# Replacements in a minibinder against a Parafrankia HIRAN domain-containing protein

The target was a HIRAN domain-containing protein from Parafrankia.

Target sequence: MGRRWPTNAAGQTYGSLSDVDEAGDEPDLYLAQATNGRTGYLNRAECEAATGGTVSTLEEAAAWNRRLADLAAAGETISVPVYAEDGRTVVGRFEFANPAQGRVRPRPQRPPRSE

Starting minibinder sequence: ELSEEEKELIEELIEEAIEELLEEYGGDVEVTRVYISNNPSDDGGSFYLIRVVYRDKNLPDPKAGQGYVNFIFIIEN

Co-folded model of the target and the binder:
């Protein structure tokens, strides 16, 4: 009811996850930086589909985990478009970490960080 | 209300999810929130969806640095 998010011309709310006060109060589009360095918005529904957030049965859960393991073994990424504020103009892509990646492939050397 | 056994299991799953995220990203991220999906199974088994929300410390816009990973843990009876 007390929605604080601005709305674009398509009626989608947009904002940052850093400004969410409660679970379930997320905007339709949330601010992210694409792999090409541009800033834009992820579509929440597309992110849910890409990350298994729509899984609702045990069979779906098992199939999803198998899919993640297959992607990790193939070296394939999980990505979605990053949009402009209008919710439809693509400005880049965002990649989600695959939670199966560390379980199914040899552990890579992490790049050392400059001190 | 959750049993003590179920609470302990959930705590272990959350710790595992955070550990795996931090193993992947190390000091580049900070965990900011954890959600647990209440998703009862009709099939006689169960699963938990645990969403770990993080902030990428290296991005110049801290509001654009949020991401998350969903961990789906299947519990067999």
């Amino acid at each position: 009811m007390g929605r604080r998010w601005p709305t674009n011309a398509a009626g989608q709310t947009y904002g940052s996850l850093s400004d969410v006060d409660e679970a379930g109060d997320e905007p339709d589009l949330y601010l992210a930086q694409a792999t090409n360095g541009r800033t834009g918005y992820l579509n929440r529904a597309e992110c849910e589909a890409a990350t298994g957030g729509t899984v609702s049965t045990l069979e779906e859960a098992a199939a999803w985990n198998r899919r993640l393991a297959d992607l990790a073994a193939a070296g394939e990424t999980i990505s979605v478009p990053v949009y402009a504020e209008d919710g439809r103009t693509v400005v880049g892509r965002f990649e989600f970490a695959n939670p199966a990646q560390g379980r199914v492939r040899p552990r890579p050397q992490r790049p050392p960080r400059s001190e | 209300e959750l049993s003590e056994e179920e609470k302990e299991l959930i705590e272990e799953l959350i710790e595992e999810a955070i550990e795996e995220l931090l193993e992947e990203y190390g000091g580049d991220v900070e965990v900011t929130r954890v959600y647990i999906s209440n998703n009862p199974s009709d099939d006689g088994g169960s699963f938990y969806l645990i969403r770990v929300v993080y902030r990428d410390k290296n991005l110049p816009d801290p509001k654009a640095g949020q991401g998350y990973v969903n961990f789906i843990f299947i519990i067999e009876n």

All structures and binding effects described here were predicted by computation, and none was measured experimentally.

## Phe73→Leu

Phe73, in the binder's third strand, only grazed target Arg103. With leucine there, the design ranked far worse and was dropped. Leu73 found no steady contact, the binder shifted on the target, and its Tyr25 left target Ala97. The ring may have mattered more for supporting the binder's fold than for touching the target.

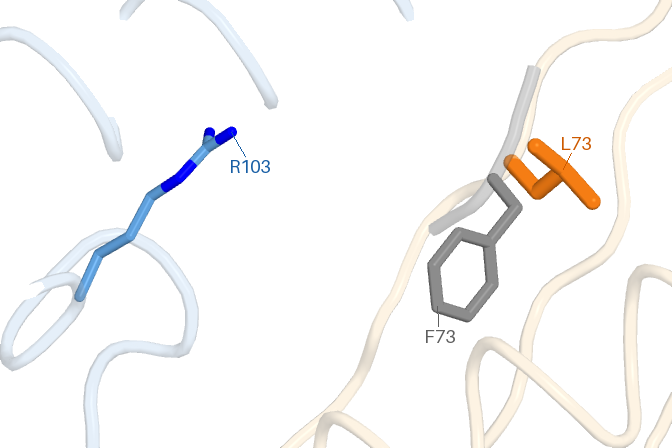
Phe73→Leu near target Arg103, with the old side chain in gray, the new one in orange and target residues in blue. Here and below, any dashes link polar atoms that lie close in one sampled model; the text goes by what most predictions agree on, which may be fewer bonds.

## Tyr35→Trp

In the binder's first strand, Tyr35 lay against target Ala23 and hydrogen-bonded to Glu26. Its replacement left the ranking about the same, and the starting design stayed. Tryptophan covered target Val20, Glu22 and Ala23 but lacked the hydrogen bond, so the broader packing may merely have offset that loss.

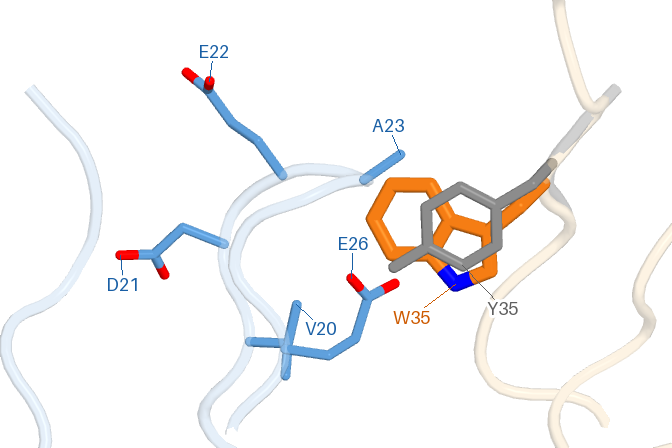
Tyr35→Trp beside target Val20, Glu22, Ala23 and Glu26.

## Glu16→Val and Glu76→Leu

Neither Glu16 in the binder's first helix nor Glu76 in its third strand touched the target steadily. The pair of replacements was computed to be favorable, giving the best design so far. Val16 packed against target Arg107, whose long side chain offers some nonpolar surface, while Leu76 made no steady contact. That packing may have helped, but neither replacement was tried alone.

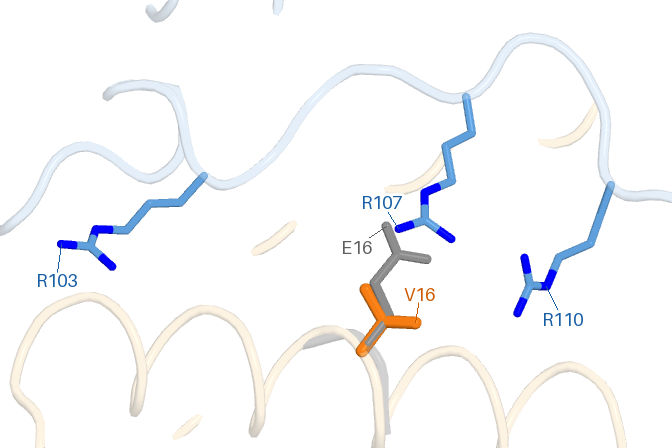
Glu16→Val near target Arg103, Arg107 and Arg110.

## Glu20→Arg and Glu23→Arg

In the best design so far, both of these helix glutamates only brushed target Arg103. Reversing their charges made little difference to the ranking, and the replacements were not kept. Neither arginine made steady contact, which suggests that charge pairing here contributed little.

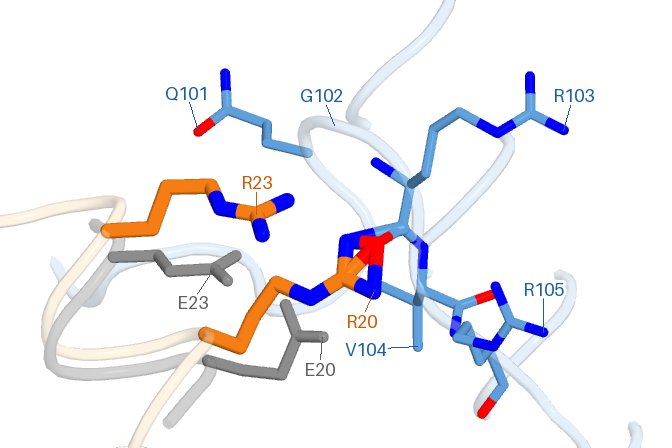
Glu20→Arg and Glu23→Arg near target residues Gln101 to Arg105.

## Tyr68→Asp, Asn70→Gln and Ile74→Glu

Along the binder's third strand, Tyr68 packed against target Thr51 and Phe96, Asn70 hydrogen-bonded to Thr51 and its backbone, and Ile74 rested on Ala61 and Ala62. This design ranked far worse and was discarded. No reliable bound arrangement emerged, so its contacts could not be read. Putting two acids against largely nonpolar surfaces was a plausible cause, though the three effects could not be separated.

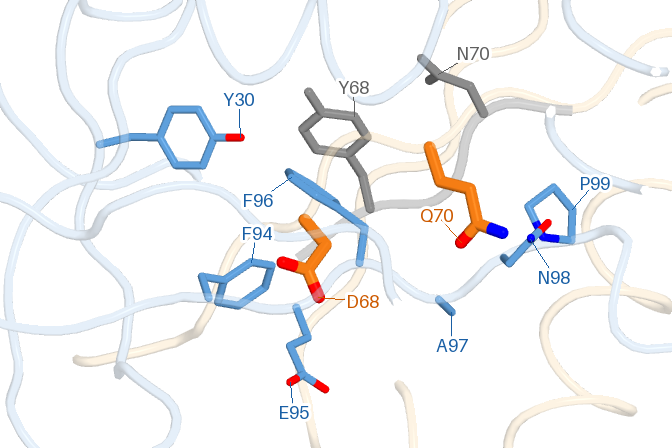
Tyr68→Asp and Asn70→Gln, laid onto the earlier design's pose, near target Tyr30, Phe94, Phe96 and Pro99.

## Leu13→Ile, Glu20→Asn and Ile72→Leu

In the binder's helix, Leu13 had no steady target contact and Glu20 skimmed target Arg103. Ile72, in the third strand, nestled against target Val55, Ala61, Trp64 and Asn65. The combination was computed to be strongly unfavorable and was set aside. Ile13 stayed clear of the target and Asn20 leaned on Arg103. Leu72 kept its backbone hydrogen bond to target Asn65 but packed only against Val55 and Trp64. Leucine's different branching may have fitted less well, although the helix replacements could share the blame.

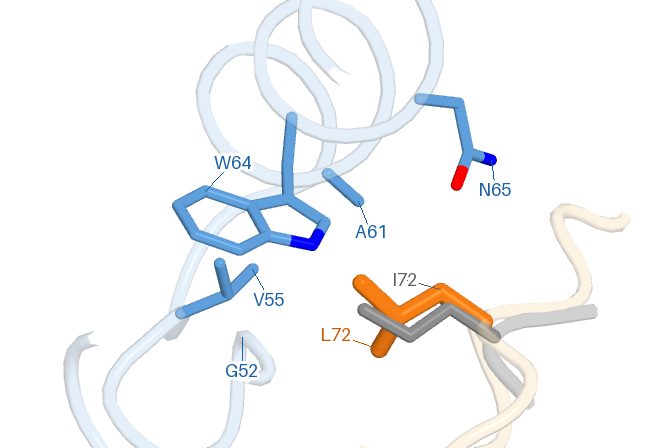
Ile72→Leu among target Val55, Ala61, Trp64 and Asn65.

## Phe47→Glu

Phe47, in the binder's second strand, spread across target Val55, Ser56, Thr57, Leu58 and Ala61. Glutamate ranked far worse, so phenylalanine stayed. Glu47 touched only target Leu58, and the binder moved. A charged side chain probably could not stand in for a broad ring on this partly hydrophobic patch.

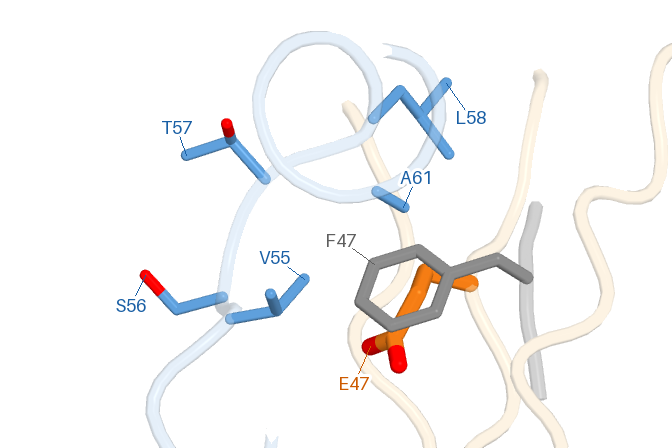
Phe47→Glu against target Val55, Ser56, Thr57, Leu58 and Ala61.

## Glu20→Ile

The binder's Glu20 had only a marginal contact with target Arg103. The ranking hardly moved with isoleucine, which was not adopted. Ile20 did pack against target Pro99 and Arg103, but added contact at this seemingly tolerant position brought no predicted benefit.

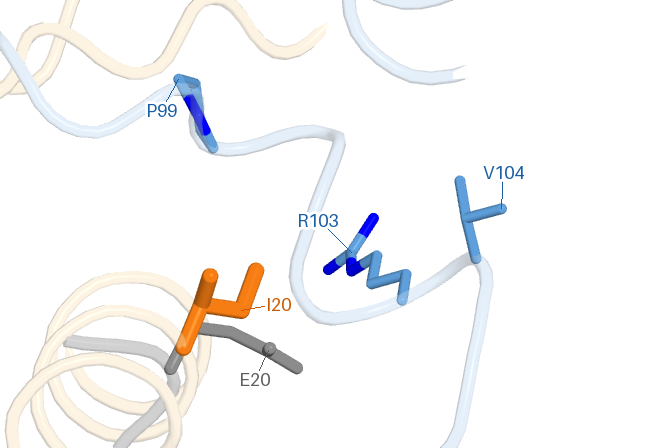
Glu20→Ile near target Pro99, Arg103 and Val104.

## Leu13→Val, Tyr35→Thr and Leu49→Lys

The binder's Leu13 made no steady target contact, Tyr35 touched target Ala23, and Leu49, in the second strand, lay over target Gly53. Together the replacements were computed to be highly unfavorable, and none was kept. Neither Val13 nor Thr35 held a target contact, while Lys49 hydrogen-bonded to the backbone of target Gly53 and Val55. The binder's Arg33 and Arg51 gained salt bridges to target Glu26, but Arg33 lost its hydrogen bonds to the target backbone. The new polar contacts may not have repaid the lost packing.

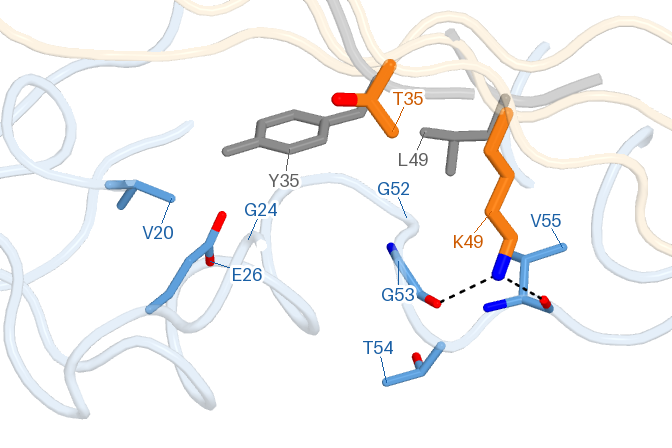
Leu49→Lys and Tyr35→Thr near target Val20, Glu26, Gly53 and Val55.

## Gln66→Met

Gln66, in the binder's third strand, rested against target Leu17 and Ser18. Methionine ranked better, and this became the best design so far. Met66 touched the same residues, and the binder's Asn70 regained packing against target Thr51. A flexible, nonpolar side chain probably suited the leucine better than an amide, which is costly to pull out of water.

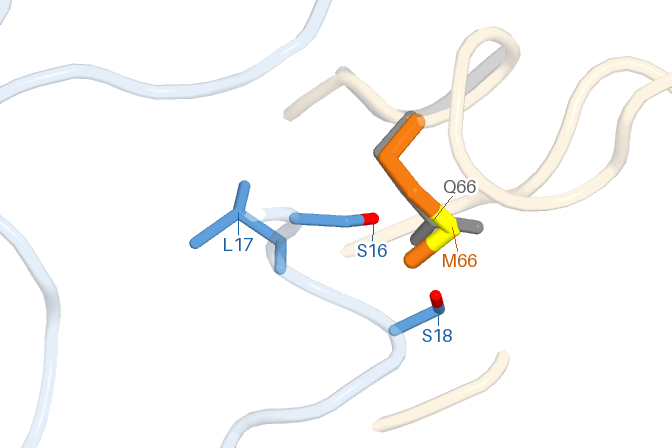
Gln66→Met beside target Ser16, Leu17 and Ser18.

## Asn70→His

The binder's Asn70 packed against target Thr51 and hydrogen-bonded to both its side chain and its backbone. Histidine was computed to be unfavorable, and asparagine was retained. His70 preserved all these interactions, and the binder's Tyr68 even gained packing against target Leu17 and Tyr30. The contacts did not explain the decline.

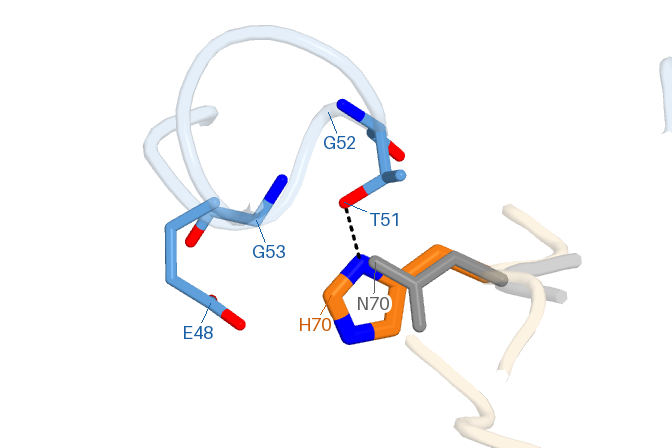
Asn70→His near target Glu48, Thr51, Gly52 and Gly53.

## Ser41→Met and Gly67→Thr

Ser41, in a binder loop, had no steady target contact, and Gly67, in the third strand, scarcely reached target Phe94. The design ranked about level with the best design so far and did not displace it. Thr67 packed against Phe94, while Met41 found no steady partner. Threonine generally suits a strand better than glycine, but the pair showed no net gain.

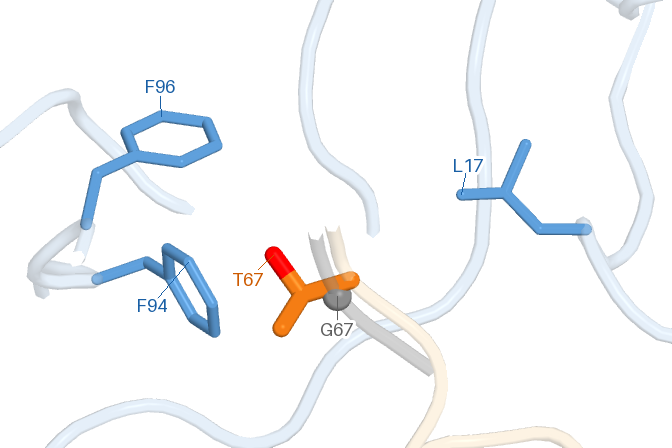
Gly67→Thr near target Leu17, Phe94 and Phe96.

## Glu5→Val

Early in the binder's helix, Glu5 made glancing contact with target Arg113. Valine was computed to be roughly neutral and was not carried forward. It had no steady target contact, consistent with a position at the fringe of the interface.

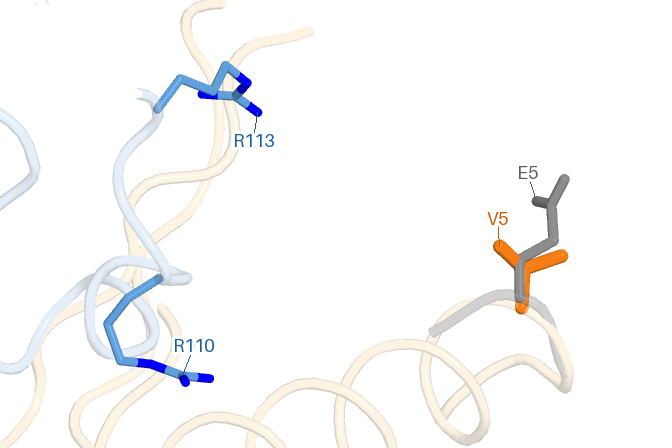
Glu5→Val near target Arg110 and Arg113.

## Leu49→Arg, Ala64→Thr and Tyr68→Phe

The binder's Leu49 covered target Gly53, and its Tyr68 packed against target Thr51 and Phe96. Ala64, in a binder loop, touched target Leu31 and shared a backbone hydrogen bond with Gln33. This design ranked worse and was dropped. Arg49 stayed on Gly53 and hydrogen-bonded to the backbone of target Val55, Thr64 kept alanine's contacts, and Phe68 added target Tyr30 and Cys47. However, the binder's Arg51 traded its salt bridge with target Glu48 for one with Glu26. A positive charge at position 49 may have disturbed this neighboring arginine, but no replacement was isolated.

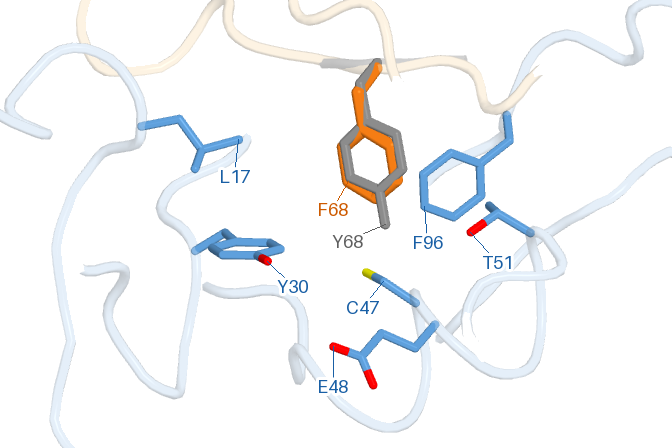
Tyr68→Phe among target Tyr30, Cys47, Thr51 and Phe96.

## Val53→Tyr, Leu59→Val and Gly67→Thr

Val53, in the binder's second strand, had no steady target contact. Its loop residue Leu59 touched target Gln33, and its Gly67 just reached target Phe94. The three replacements were computed to be favorable, and all were kept. Tyr53 packed against target Leu17 and hydrogen-bonded to Glu26, Val59 remained on Gln33, and Thr67 met Phe94. Tyrosine's long ring and hydroxyl suited that mixed surface, and Thr67 had brought no gain alongside Met41, so Tyr53 was a plausible but unproven source of the improvement.

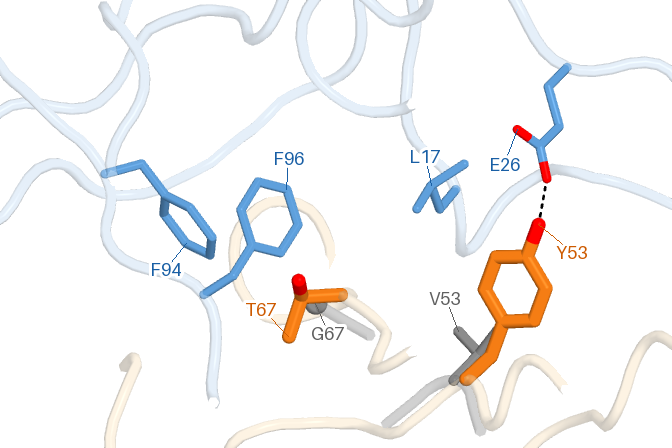
Val53→Tyr and Gly67→Thr near target Leu17, Glu26, Phe94 and Phe96.

## Leu13→Gln and Arg51→Trp

The binder's Leu13 lacked steady target contact, while Arg51, in its second strand, formed a salt bridge with target Glu48. The design ranked far worse and was not kept. Gln13 held no target contact, and Trp51 packed against target Glu48 and Gly53 with no charge to pair. The binder also lost hydrogen bonds from Tyr53 to target Glu26 and from Ala64 to target Gln33. Losing the salt bridge may have been costly, but glutamine could also have weakened the binder's fold.

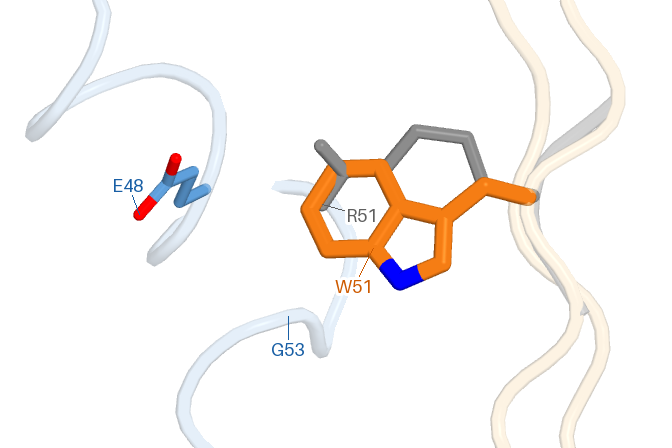
Arg51→Trp beside target Glu48 and Gly53.

## The best design and what the target wants

The best design overall carried Glu16→Val, Val53→Tyr, Leu59→Val, Gln66→Met, Gly67→Thr and Glu76→Leu. It ranked far better than the start, and its interface was predicted with confidence.

Final sequence: ELSEEEKELIEELIEVAIEELLEEYGGDVEVTRVYISNNPSDDGGSFYLIRVYYRDKNVPDPKAGMTYVNFIFIILN

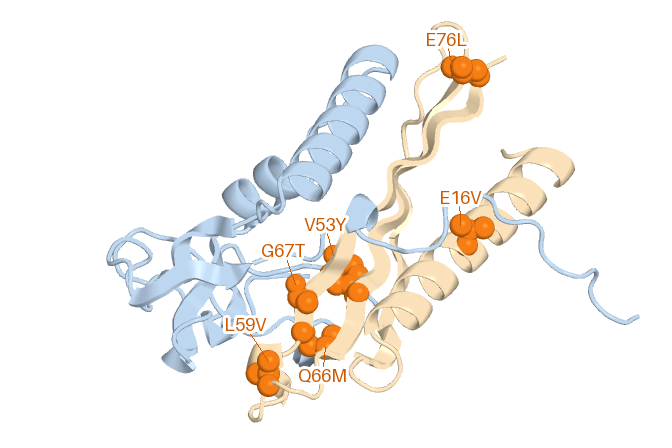
The final complex, with the target in pale blue, the binder in pale orange and side chains that differ from the start as orange spheres.

The predictions favored an interface carried by the binder's second and third strands, with nonpolar side chains on the target's hydrophobic patches. Binder Phe47, Ile72 and Ile74 covered the region from target Val55 to Trp64, and Tyr68 lay on Thr51 and Phe96. At target Leu17, methionine at binder position 66 was preferred to glutamine, and the best design added Tyr53.

The favored polar contacts were specific ones: binder Asn70 with target Thr51, Arg51 with Glu48, Tyr53 with Glu26, and the Ala64 backbone with Gln33. Helix positions 5, 20 and 23 appeared tolerant.

The predictions argued most directly against glutamate at binder position 47, leucine at 73 and histidine at 70. Acids at 68 and 74, positive charges at 49, tryptophan at 51 and leucine at 72 appeared only in unfavorable combinations, so the case against each was weaker. The same held for every replacement of Leu13, which, like Phe73, may have supported the fold. Overall, the predictions favored matching each side chain to its patch and preserving the scaffold over simply adding contacts.